# Mutating a nanobody against a bacterial DUF2750 domain-containing protein

The target is a bacterial DUF2750 domain-containing protein: MSQSSAQLIQFFTEITKYGVVWTIKDDSGFPAPLGTDGRRTMPFWSSQTRAENIIRNVPAYHKFQSSSIDLNKFQTSWLSGLRQDKLLVGTNWTGRTATGFDLEPEQVLKNIEYYASLLAQIH

The starting nanobody, numbered sequentially along its chain, is: EVQLVESGGGLVQPGRSLTLSCAASGSDNPRTLMGWYRQAPGKQRELVAAILGPLPLYADSVKGRFTISRDNAKNSIYLQMNSLRPEDTALYYCARINILNVNDVYWGQGTQVTVSS

In silico complex, binder last:
């Protein structure tokens, strides 16, 4: 099974279950590397452990520290700001190359709403 | 319990189009993701396109060329593949993934797509 698809599904199920989104930052702020499509992407993780794995295993991010964002603030403030700045959202980037699915902020918002609705109906 | 039947594969020339179909049997389960994966000889299986609720997702290599769609009445998904290239040659699988346990995956038998001049 593709690891990218599992990481993408788990990004949404975990942030909606636990109500928190993780990112990384250093003294200069949050990373937004330029992708091959000419778009910058800001990465986020669904757990602190996932973010810390990137910090530990990817040399470019060794000086970064993990930082949490309340899911409600992520939805109401962060996603709209990323859309205004024309940034993509990196979801659970993994591996030594720090890669994964990159989504438009509006796609991310719609998927959060979808997964939150499904998880609220578990029984 | 769940069975997935793919159809629509074949041999086509580069630049042509093909539509894959996947019919799912069994109860409707809103807690599953359905999508298309492919595996070329000697390579690992990779995601091509998936439907996560109302929004489709695509691998970068197929964006703009492939379109996934869903017909809930027929419990089916489709993959419209336009502008086919030789590198799209692969065995294409329909998959149904439990969003609560991503290792819980149902696979179809696959349908071969071969793009050759």
């Amino acid at each position: 099974m593709s690891q990218s698809s599992a990481q993408l599904i788990q990004f949404f199920t975990e942030i909606t279950k636990y109500g928190v989104v993780w990112t990384i930052k250093d003294d200069s702020g949050f990373p937004a590397p330029l992708g091959t499509d000419g778009r910058r992407t800001m990465p986020f993780w669904s757990s602190q452990t996932r973010a810390e794995n990137i910090i530990r295993n990817v040399p470019a991010y060794h000086k970064f520290q993990s930082s949490s964002i309340d899911l409600n603030k992520f939805q109401t403030s962060w996603l709209s700001g990323l859309r205004q700045d024309k940034l993509l959202v990196g979801t659970n980037w993994t591996g030594r190359t720090a890669t994964g699915f990159d989504l438009e902020p509006e796609q991310v918002l719609k998927n959060i709403e979808y997964y939150a609705s499904l998880l609220a109906q578990i029984h | 319990e769940v069975q997935l039947v793919e159809s629509g594969g074949g041999l086509v020339q580069p630049g042509r189009s093909l539509t894959l179909s996947c019919a799912a049997s069994g109860s409707d389960n809103p807690r599953t993701l359905m999508g298309w994966y492919r595996q070329a000889p000697g390579k690992q299986r990779e995601l091509v396109a998936a439907i996560l609720g109302p929004l489709p997702l695509y691998a970068d290599s197929v964006k703009g060329r492939f379109t996934i769609s869903r017909d809930n009445a027929k419990n089916s998904i489709y993959l419209q593949m336009n502008s086919l290239r030789p590198e799209d040659t692969a065995l294409y699988y329909c998959a149904r993934i439990n969003i609560l346990n991503v290792n819980d995956v149902y696979w179809g038998q696959g349908t071969q797509v071969t793009v050759s001049s």

All structures here are predicted, and every binding outcome is computed from them rather than measured.

## Trial 1: L33V and V102Y

In the binder, L33 of CDR1 rests against target I9, and V102 of CDR3 against target A6, I9 and Q10. Together, L33V and V102Y weaken predicted affinity, so the starting design remains the parent. No reliable pose emerges. Valine may reach too short or tyrosine may crowd the helix, but the two effects cannot be separated.

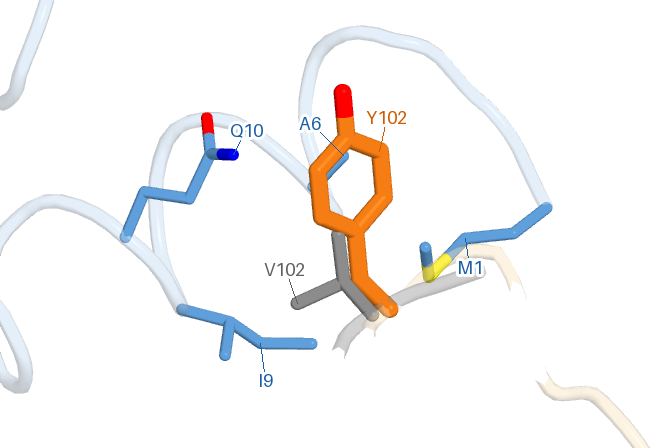
V102Y near target M1, A6, I9 and Q10, with the old side chain gray, the new one orange and target residues blue. Throughout, dashed lines are the polar contacts of just the one model drawn; the text counts only contacts that most of the models share.

## Trial 2: P30R and V105Q

P30 in CDR1 grazes target Y114 and L118, while V105 in CDR3 lies against target M1. Predicted binding after P30R and V105Q is improved, and this variant becomes the parent. The R30 backbone hydrogen-bonds to target Y114, whereas Q105 has no lasting contact. Binder I99 gains packing against target Y114 and a backbone hydrogen bond to target T13, suggesting that the loops settle differently.

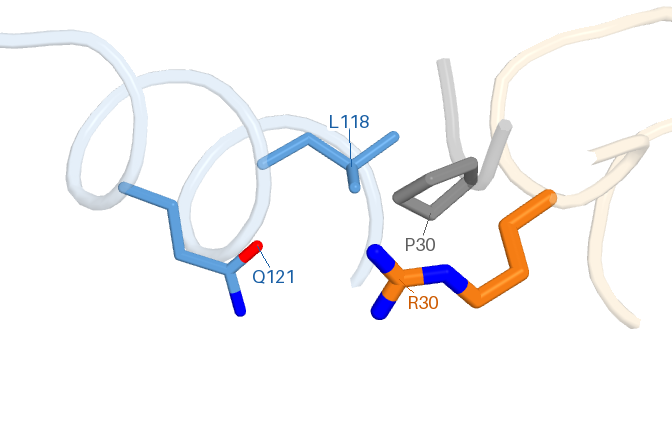
P30R beside target L118 and Q121.

## Trial 3: L33M, I99A and V102P

Binder L33 and V102 both meet target I9, while I99 in CDR3 contacts target T13, Y114, Y115 and L118. If L33M, I99A and V102P are made, the nanobody is predicted to bind better, and all three are carried forward.

M33 now reaches target S5 as well as I9, and P102 adds target M1 to valine's contacts. A99 trades isoleucine's contacts for a backbone hydrogen bond to target Y115. Binder L100 also gains contact with Y115, and binder R31 a hydrogen bond to target Q121. A smaller residue and a stiffening proline may seat CDR3 better, though no single mutation can take the credit.

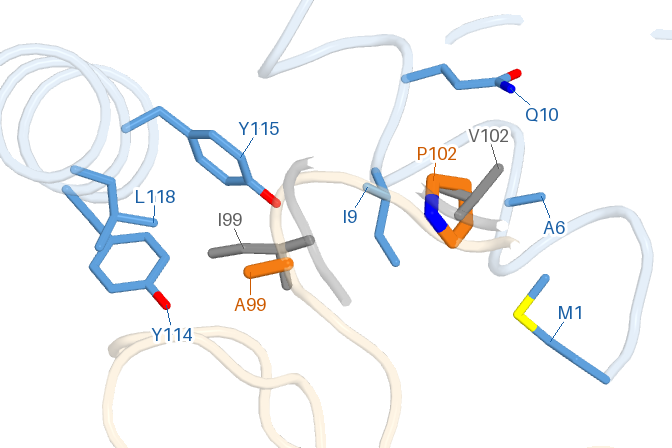
I99A and V102P with target residues including A6, I9, Q10, Y114 and Y115.

## Trial 4: R30D and P54S

The R30 backbone bonds to target Y114, and P54 in CDR2 nestles against target K110, N111 and Y114. With R30D and P54S, the binder is expected to bind far less avidly, and the parent stays. The complex is too uncertain to interpret, although serine plausibly sacrifices proline's packing and rigidity.

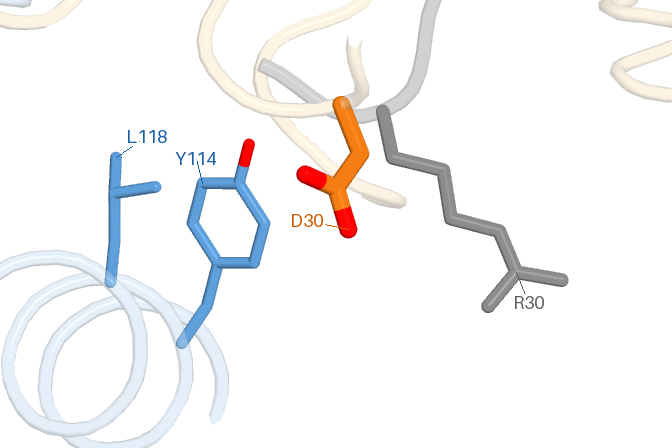
R30D near target Y114 and L118.

## Trial 5: P56L

P56 in CDR2 only brushes target Q107. When P56L is applied, modelled binding strengthens, giving a new parent. Leucine touches Q107 just as lightly, and binder L52 loses a contact with target I9, so the contacts do not explain the gain. Removing proline may relax the loop.

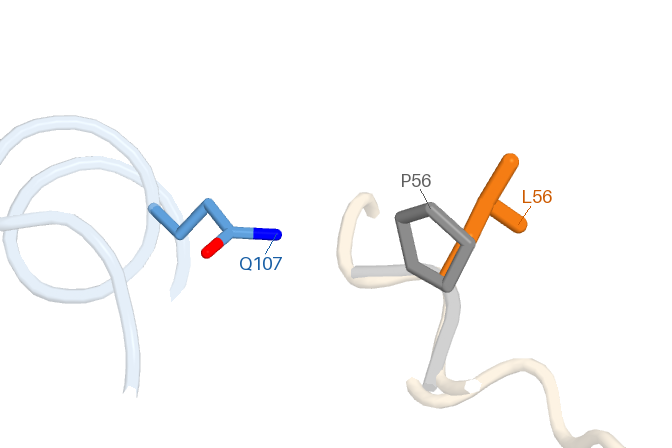
P56L beside target Q107.

## Trial 6: L55M and Q105M

L55 in CDR2 sits against target L103, Q107 and N111, and in this parent binder Q105 touches target M1. L55M with Q105M greatly weakens predicted affinity, and neither is kept. M55 retains the same partners, while M105 makes no stable contact. Such a small change in contacts leaves the size of the loss unexplained.

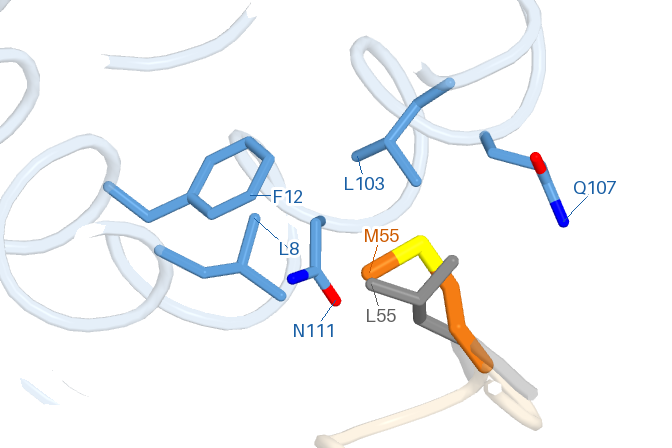
L55M among target L8, F12, L103, Q107 and N111.

## Trial 7: R31W, A99I and L100E

R31 in CDR1 leans on target L118. In CDR3, the A99 backbone bonds to target Y115, and L100 covers target Y115 and L118. Computed binding after R31W, A99I and L100E is sharply reduced, so the parent stands. No dependable pose is found. Glutamate is probably a poor partner for this nonpolar patch, but either enlarged side chain could also contribute.

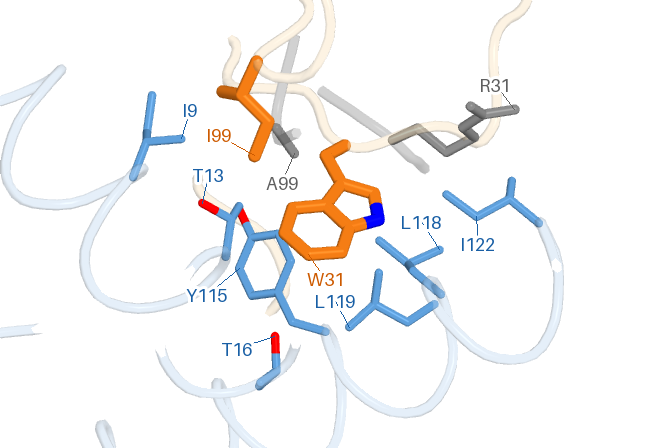
R31W and A99I with target residues including T13, Y115, L118 and I122.

## Trial 8: L52H

L52 in CDR2 contacts target L8 and Y115. If L52H is made, the nanobody is predicted to bind far worse, and the mutation is dropped. Histidine keeps both partners, adds target I9 and hydrogen-bonds to Y115. Binder A99 gains packing against Y115, while binder L100 loses target L118. Burying a polar ring likely costs more than the new bond repays, so added contacts need not mean a better interface.

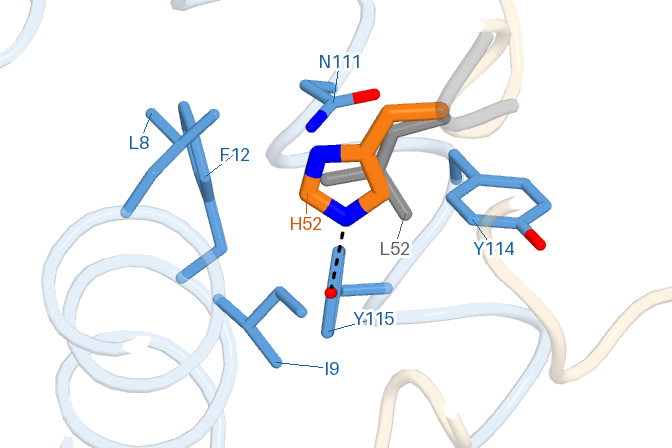
L52H among target L8, I9, F12, N111, Y114 and Y115.

## Trial 9: R30L and G53P

Binder R30 has no consistent contact in this parent, and G53 in CDR2 skims target N111 and Y114. With R30L and G53P, the binder is expected to bind much less avidly, and both are discarded. The model cannot place the variant confidently. Proline may deny CDR2 a backbone shape or close approach that glycine allows.

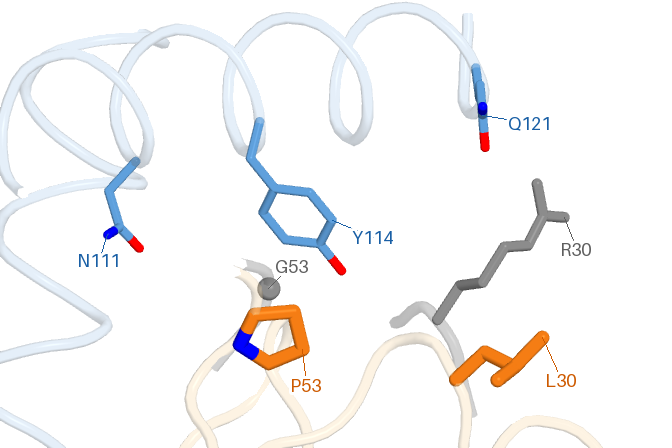
G53P and R30L near target N111, Y114 and Q121.

## Trial 10: M33L, N101D and D104K

Binder M33 touches target S5 and I9, while N101 and D104 in CDR3 have no regular partners. When M33L, N101D and D104K are applied, predicted binding is about unchanged, and the parent is retained. L33 contacts only I9, and D101 and K104 remain unengaged. Unless opposing effects cancel, methionine's reach to S5 seems dispensable.

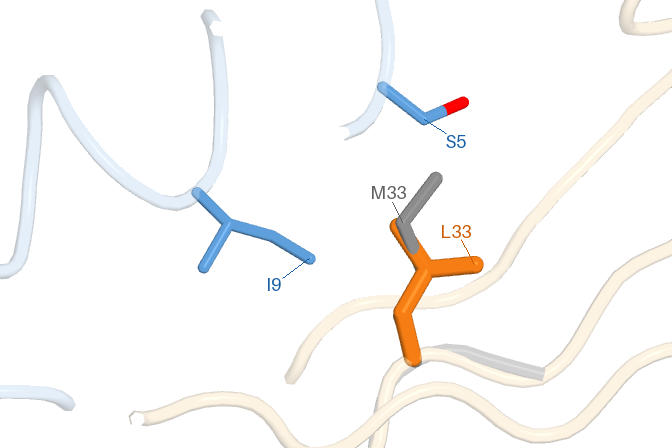
M33L beside target S5 and I9.

## Trial 11: R31L, G53A and P102L

Binder R31 meets target L118, G53 lightly touches target N111 and Y114, and P102 lies over target A6, I9 and Q10. Combining R31L, G53A and P102L greatly weakens predicted affinity, leaving the parent in place. There is no trustworthy pose, so crowding at position 53 or 102 is only a possible cause.

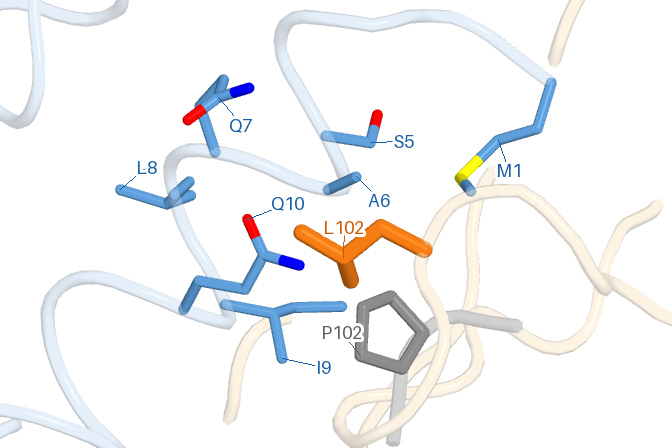
P102L, laid onto the parent's pose, with target residues including A6, I9 and Q10.

## Trial 12: R30S

R30 in CDR1 holds no steady partner on the target. Predicted binding after R30S is essentially unchanged, and the parent keeps arginine. S30 hydrogen-bonds to target Y114 through its backbone, as R30 does in some models, which suggests that the long, charged side chain is unnecessary.

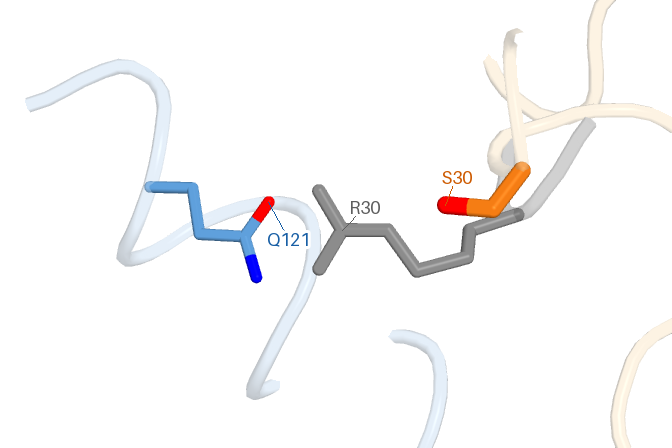
R30S near target Q121.

## Trial 13: G53E

Binder G53 makes only glancing contact with target N111 and Y114. If G53E is made, the nanobody is predicted to bind far worse, so glycine stays. No convincing pose results, and here the loss belongs to one mutation. Considered alongside the proline and alanine variants, it suggests that this site lacks room for a side chain or needs glycine's backbone freedom.

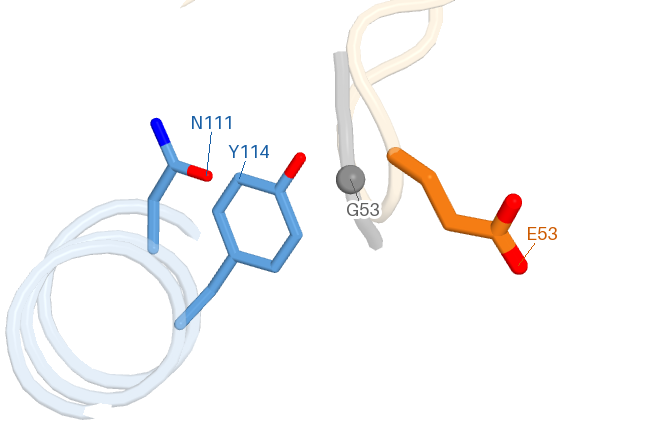
G53E beside target N111 and Y114.

## Trial 14: L55N

Binder L55 rests on target L103, Q107 and N111. With L55N, the binder is expected to bind less avidly, and leucine is retained. Asparagine hydrogen-bonds to N111 and the Q107 backbone but gives up L103. Binder P54 also loses target N111, and binder L57 loses target L8. The polar bonds apparently fail to replace this packing; the earlier methionine variant hints that leucine's shape matters too.

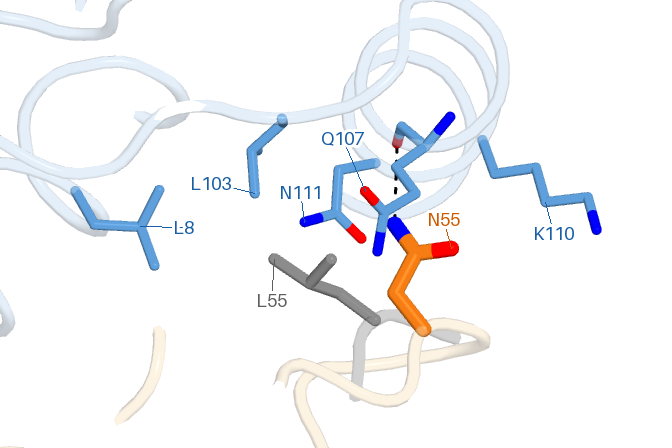
L55N among target L8, L103, Q107, K110 and N111.

## Trial 15: R30P and L100H

Binder R30 lacks a persistent contact, whereas L100 lies against target Y115 and L118. When R30P and L100H are applied, modelled binding weakens greatly, and the parent is unchanged. The P30 backbone bonds to target Y114, but H100 holds no stable contact and binder A99 loses its bond to Y115. Loss of leucine's hydrophobic anchoring is the likelier cause, though it is not isolated.

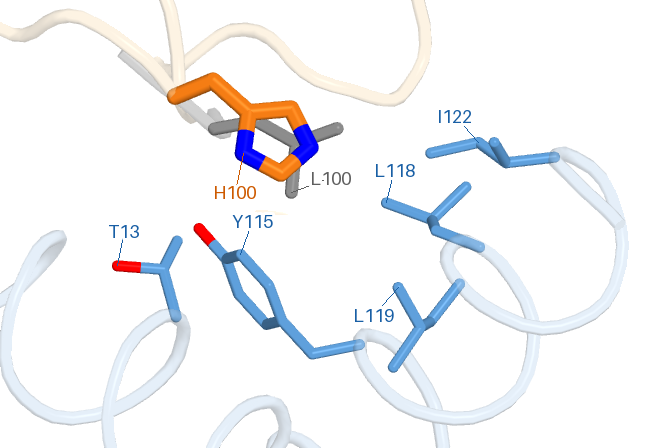
L100H near target T13, Y115, L118, L119 and I122.

## Trial 16: T32S and N101D

T32 in CDR1 scarcely reaches target Y114, and N101 in CDR3 has no settled contact. Together, T32S and N101D improve predicted affinity, and both are kept. Neither position changes its contacts, so the reason is unclear. N101D also appears in the neutral trial 10, but with different companions, so T32S cannot be credited alone.

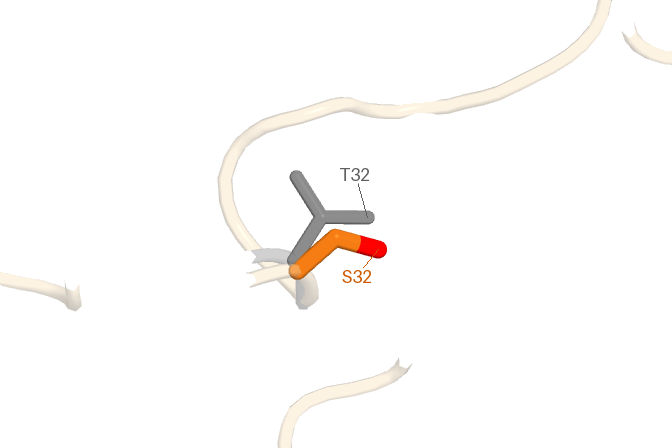
T32S, with no target residue close enough to be drawn.

## The resulting design and what the target favors

The best design carries P30R, T32S, L33M, P56L, I99A, N101D, V102P and V105Q. Its interface is confidently modelled, and it is predicted to bind far better than the starting nanobody.

Its sequence is: EVQLVESGGGLVQPGRSLTLSCAASGSDNRRSMMGWYRQAPGKQRELVAAILGPLLLYADSVKGRFTISRDNAKNSIYLQMNSLRPEDTALYYCARINALDPNDQYWGQGTQVTVSS

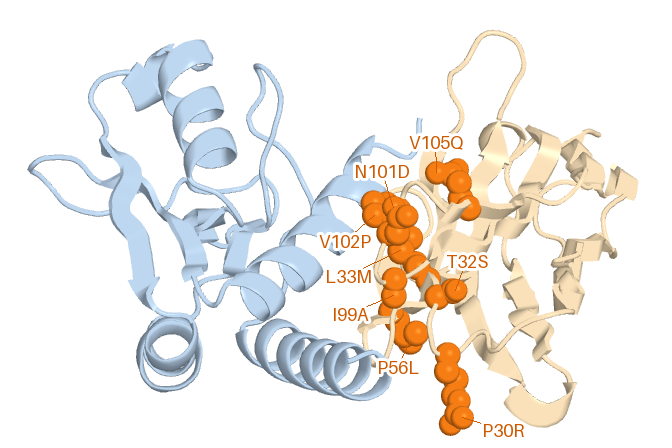
The final complex, with the target pale blue, the binder pale orange and side chains that differ from the start as orange spheres.

The predictions favor a largely nonpolar binder surface against the target's helices. In CDR2, they favor leucine at 52 against target L8 and Y115, glycine at 53, proline at 54 against target K110, N111 and Y114, and leucine at 55 against target L103, Q107 and N111. Binder L57 and framework L47 cover target F101, while framework Y37 hydrogen-bonds to target S5.

Target I9 is met by methionine or leucine at binder position 33, together with I97 and a compact P102. Target Y115 is met by a small A99, which bonds through its backbone, and by a hydrophobic L100 that also reaches target I122. Binder R31 lies along target L118 and hydrogen-bonds to target Q121. These CDR1 and CDR3 preferences, like that for P54, rest on contacts and combined mutations and are less certain. Binder position 30 accepts arginine or serine.

Above all, the predictions argue against adding a side chain at 53 or making 52 or 55 polar, even for a new hydrogen bond. More tentatively, they disfavor polar residues at 100, bulky ones at 102 and hydrophobic replacements for R31.